Mutational analysis of a nanobody designed against a DUF4186 protein

The target is a bacterial DUF4186 domain-containing protein, with the sequence: MLSWPIFWPEIVQSALPAVDEACWRRLRAARFRAGFRLDAEDQAYLQHKGLERVLEHAADFIGRRLAPAQPLRDGKQTPWRGHPVFVAQHATASCCRGCIAKWHGFEAGRPLDSRQQAYLLALIRRWLVEVEAAGEAAQADLFG

The starting nanobody, numbered sequentially rather than by an antibody scheme, is: EVQLVESGGGLVQAGGSLRLSCVASGITISGALMAWYRQPPGNERDWVATIDGDDTRYADSVKGRFTVSRDNAKNTLYLQMNSLEPEDTATYYCWDHSNAIWGQGTLVTVSS

All structures and effects described here come from computational prediction and scoring of the interface, not from measurement.

The first design, H97K/N99D, scores below the starting nanobody, which remains the current lead. In the binder's CDR3, His97 rests against target Phe61 and Phe86, while Asn99 hydrogen-bonds to target Arg64. The variant cannot be placed reliably, so its contacts are unknown. A charged lysine may be poorly suited to a site between phenylalanines, but the two mutations are not separated.

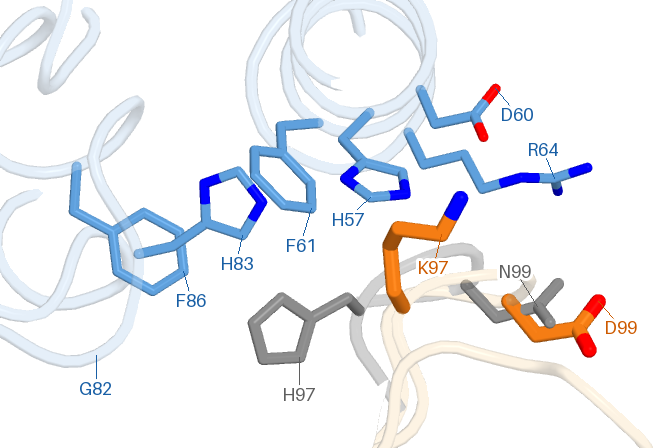
H97K/N99D overlaid on the earlier pose near target Phe61, Arg64 and Phe86, with old side chains gray, new ones orange and target residues blue. The close-ups each come from a single predicted structure, whose polar contacts are dashed; only those that persist from model to model count as bonds in the text.

L33Y/T50V is predicted to diminish binding. Leu33 in CDR1 lies against target His57 and Phe61, whereas Thr50 in CDR2 only grazes target Gly82. No dependable pose emerges; tyrosine may be too bulky here, or the threonine hydroxyl may matter.

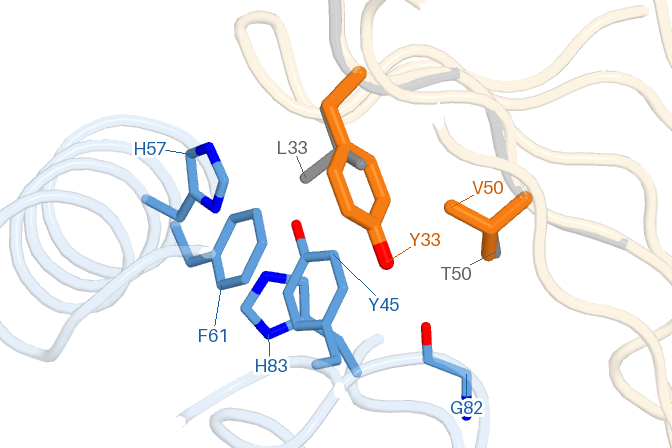
L33Y/T50V overlaid on the earlier pose, with target His57, Phe61 and Gly82.

The CDR3 mutation S98Y is predicted to boost binding and gives the new lead. Binder Ser98 forms a backbone hydrogen bond to target Arg64, whereas the tyrosine lies against target Trp4, Asp60, Phe61 and Arg64. Binder Trp95 also gains contact with target Pro79. The ring probably helps by covering surface that serine cannot reach.

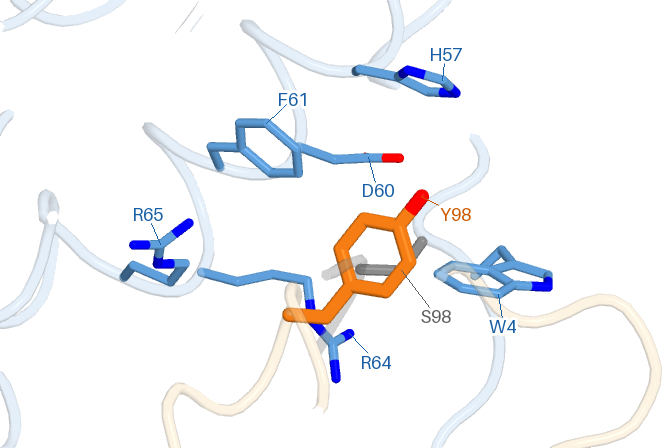
S98Y with target Trp4, Asp60, Phe61 and Arg64.

With D55S in CDR2, the nanobody is predicted to bind more weakly than the current lead. Binder Asp55 sits against target Lys49 and forms a salt bridge with it. The variant's placement is uncertain, but serine is neutral, so loss of the charge pair is the likely cause.

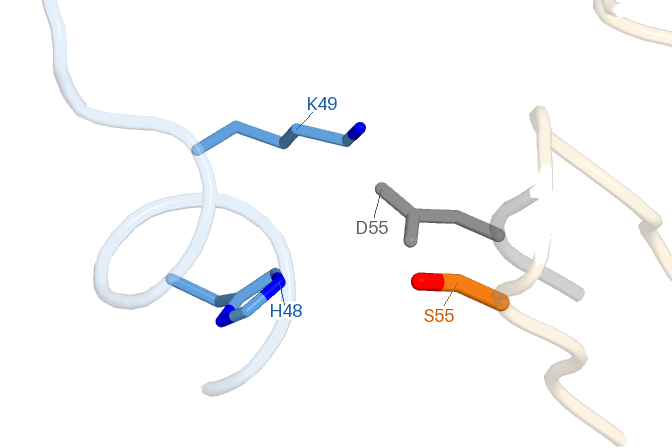
D55S with target His48 and Lys49.

D55N/R57H scores far below the current lead. Besides neutralizing binder Asp55, it replaces CDR2 Arg57, which forms salt bridges with target Glu41 and Asp42, leans on Tyr45 and hydrogen-bonds to the Gly82 backbone. No reliable complex is obtained. Histidine is shorter than arginine and mostly uncharged, so the design plausibly loses charge pairing at both positions.

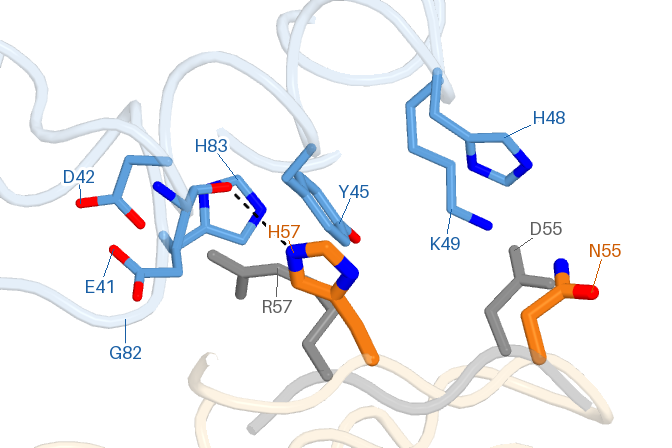
D55N/R57H with target Glu41, Asp42, Tyr45 and Lys49.

The design A32S/D55S/Y98S is inferior by the score, and its pose is unresolved. Ala32 in CDR1 has no persistent target contact. The other two mutations repeat the unfavorable removal of binder Asp55 and take away the helpful Tyr98 ring, which could account for the result without any effect from position 32.

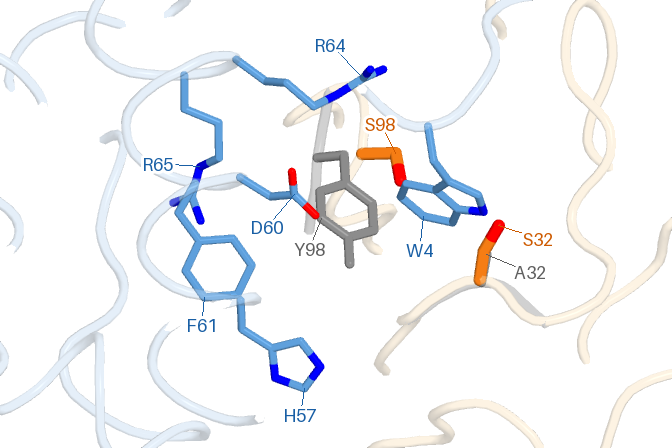
A32S and Y98S overlaid on the earlier pose, with target Trp4, Phe61 and Arg64.

A32I/W95F is predicted to diminish binding greatly. Binder Ala32 has no steady partner, but Trp95 in CDR3 nestles against target Arg65, Pro79 and Phe86. Phenylalanine remains aromatic yet lacks any polar group, which may be a drawback beside an arginine. Without a trustworthy pose, this cannot be distinguished from an effect of isoleucine on CDR1.

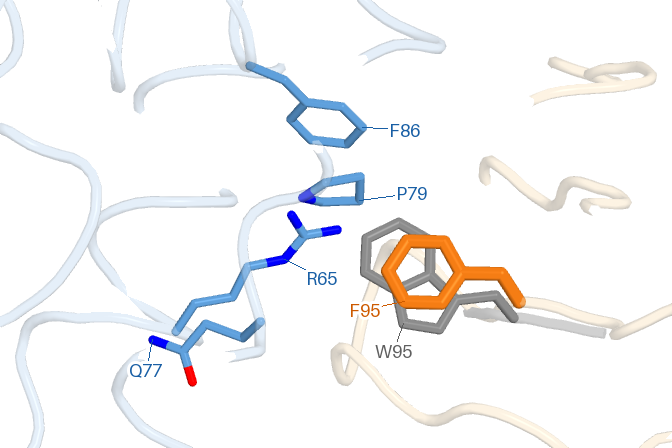
W95F with target Arg65, Pro79 and Phe86.

The pair L33Q/A100Y is far inferior by the score. In the current lead, binder Leu33 meets target His57 and Phe61, and CDR3 Ala100 touches target Arg65. Glutamine puts a polar amide at a nonpolar contact, and tyrosine needs much more room than alanine. Either could be responsible, and the prediction is too uncertain to show new contacts.

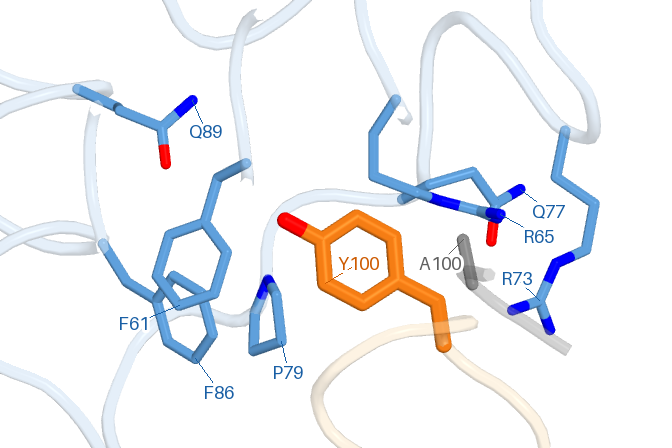
A100Y with target Arg65, Gln77 and Pro79.

A nanobody carrying L33Y/Y58W/Y98W is predicted to bind much more weakly. All three binder side chains grow: Leu33 beside target His57 and Phe61, CDR2 Tyr58 in marginal contact with target Glu41, and Tyr98 on the patch around target Arg64. Crowding is a reasonable inference, although there is no reliable pose to locate it.

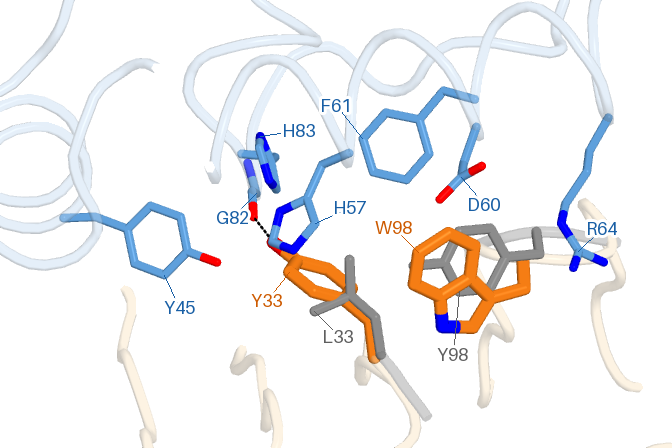
L33Y and Y98W with target His57, Asp60, Phe61 and Arg64.

A32V scores about level with the current lead and is not carried forward. Neither alanine nor valine makes a lasting target contact, consistent with a position outside the interface. A hydrogen bond appears between binder Asp55 and target His48, without evident benefit.

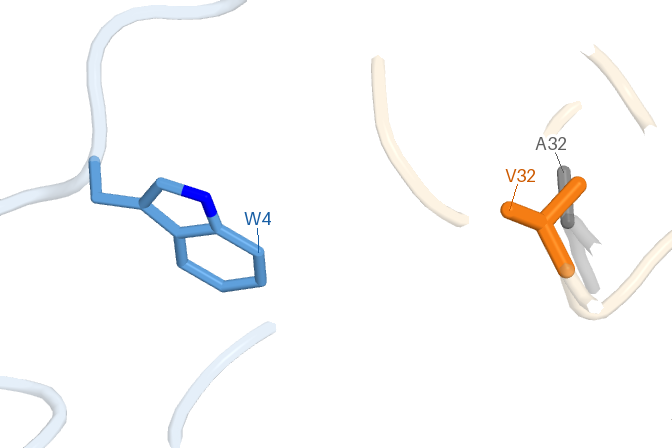
A32V with target Trp4.

L33P/R57D scores far below the current lead and yields no credible pose. Proline replaces the leucine that meets target His57 and Phe61, and may distort the CDR1 backbone. Aspartate at binder position 57 reverses the charge facing target Glu41 and Asp42, presumably turning attraction into repulsion. The share of each mutation is unknown.

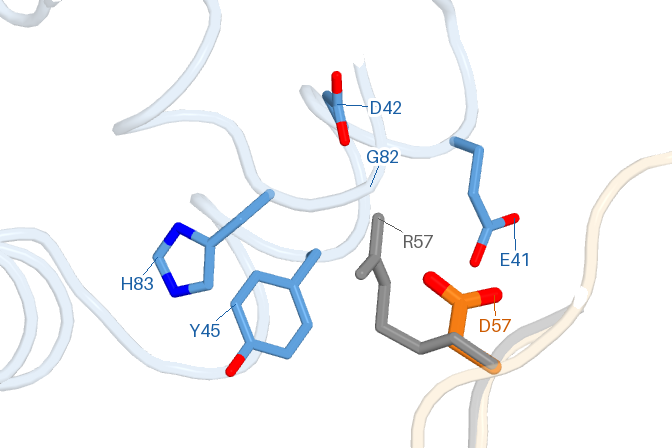
R57D overlaid on the earlier pose, with target Glu41, Asp42 and Tyr45.

On its own, L33A is predicted to diminish binding. The variant cannot be positioned with confidence, but a methyl group is probably too short to reach target His57 and Phe61 as leucine does. This single mutation supports a role for binder Leu33 that the combined mutations could only suggest.

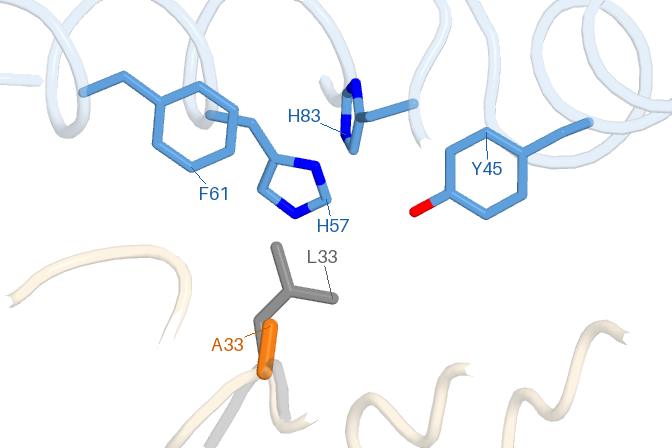
L33A overlaid on the earlier pose, with target His57 and Phe61.

H97L/Y98S is predicted to bind much more tightly and becomes the current lead. Binder Leu97 contacts target Phe61 and Phe86 as histidine does, though without the backbone hydrogen bond to target Arg65. Binder Ser98 trades the tyrosine's packing for its original backbone hydrogen bond to target Arg64. Elsewhere, binder Asp55 gains a hydrogen bond to target His48, while binder Trp47 and Trp95 lose contact with target Glu41 and Phe86, respectively.

Because Y98S restores the starting residue, this design differs from the starting nanobody only by H97L, which therefore accounts for the gain over that sequence. The two phenylalanines likely prefer a wholly nonpolar neighbor to an imidazole that must shed water on burial. Whether Tyr98 would add to Leu97 is untested.

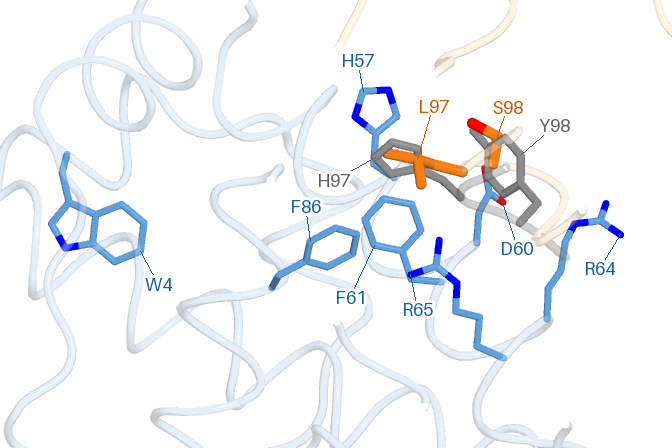
H97L/Y98S with target Phe61, Arg64, Arg65 and Phe86.

The CDR2 pair T50D/R57S is far inferior by the score. In the current lead, both binder residues hydrogen-bond to the backbone of target Gly82, and Arg57 also pairs with target Asp42. These interactions disappear and the pose shifts. Binder Ser57 keeps only the contact with target Tyr45, while Asp50 hydrogen-bonds to that tyrosine and forms a salt bridge with target Lys49.

In the framework, Tyr37 moves from target Pro79 and Arg81 to Gly82, Glu44 loses its hydrogen bond to target Trp80, and Asp46 pairs with target Arg81. The new salt bridges apparently do not compensate for losing the original arrangement.

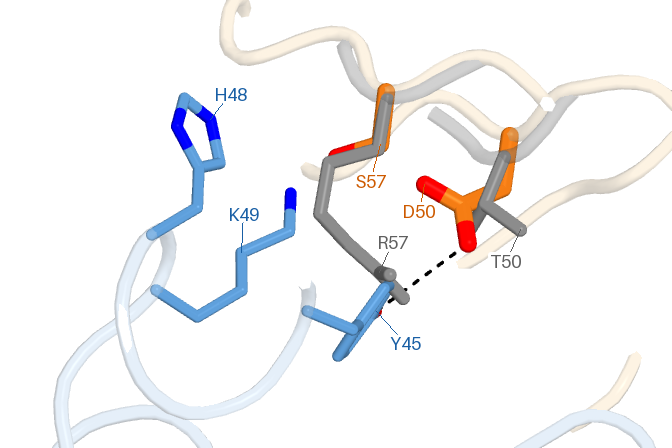
T50D/R57S with the old binder overlaid on the new pose, beside target Tyr45, His48 and Lys49.

T28D/W95Y/S98T scores above the current lead and replaces it. Binder Tyr95 retains the contact with target Pro79 and hydrogen-bonds to target Arg65, against which tryptophan only rests. Binder Thr98 lies against target Arg64 in place of serine's backbone hydrogen bond, and binder Leu97 now also reaches target His83. Position 28 in CDR1 has no stable contact before or after. The CDR3 mutations are thus the likelier source of the gain, although none of the three is isolated.

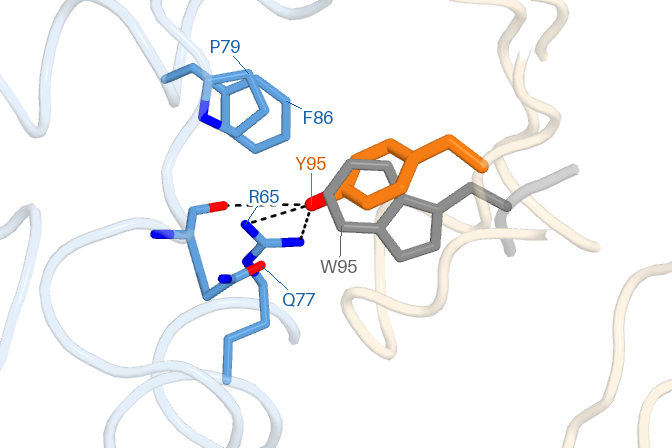
W95Y with target Arg65, Gln77, Pro79 and Phe86.

The best design overall carries T28D/W95Y/H97L/S98T, scores far above the starting nanobody and has a confidently predicted interface. Its sequence is: EVQLVESGGGLVQAGGSLRLSCVASGIDISGALMAWYRQPPGNERDWVATIDGDDTRYADSVKGRFTVSRDNAKNTLYLQMNSLEPEDTATYYCYDLTNAIWGQGTLVTVSS

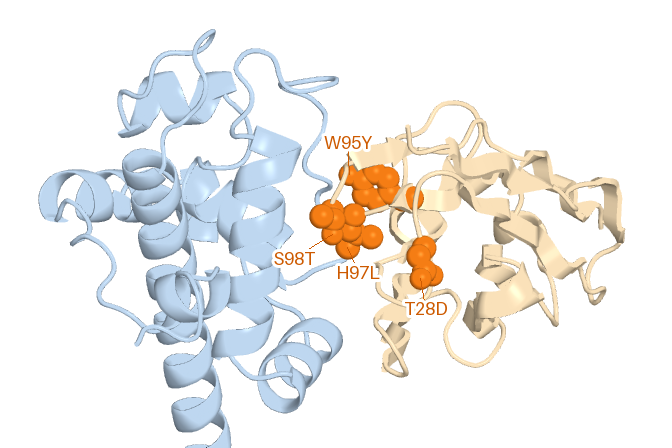
The final complex, with the target pale blue, the binder pale orange and side chains that differ from the start as orange spheres.

Against this target, the predictions favor a nonpolar center surrounded by matched polar groups. Leucine at binder position 97, against target Phe61, His83 and Phe86, brings the clearest gain, and leucine at position 33 covers target His57 and Phe61. Binder position 95 appears to suit an aromatic ring bearing a polar group, near target Arg65 and Pro79. Position 98 accepts serine, threonine or tyrosine beside target Arg64, while position 32 gains nothing from valine.

In CDR2, the favored designs keep acidic Asp52 and Asp55 facing target Lys49, basic Arg57 facing target Asp42, and Thr50 near target Gly82. Framework Tyr37, Glu44 and Trp47 meet the target loop from Pro79 to Gly82, although their importance is not tested by mutation. The predictions argue against shortening binder Leu33 or neutralizing Asp55. Less directly, since the evidence comes from combined mutations, they also disfavor replacing Arg57, placing a charge at position 97, and introducing a bulky, polar or proline residue at position 33.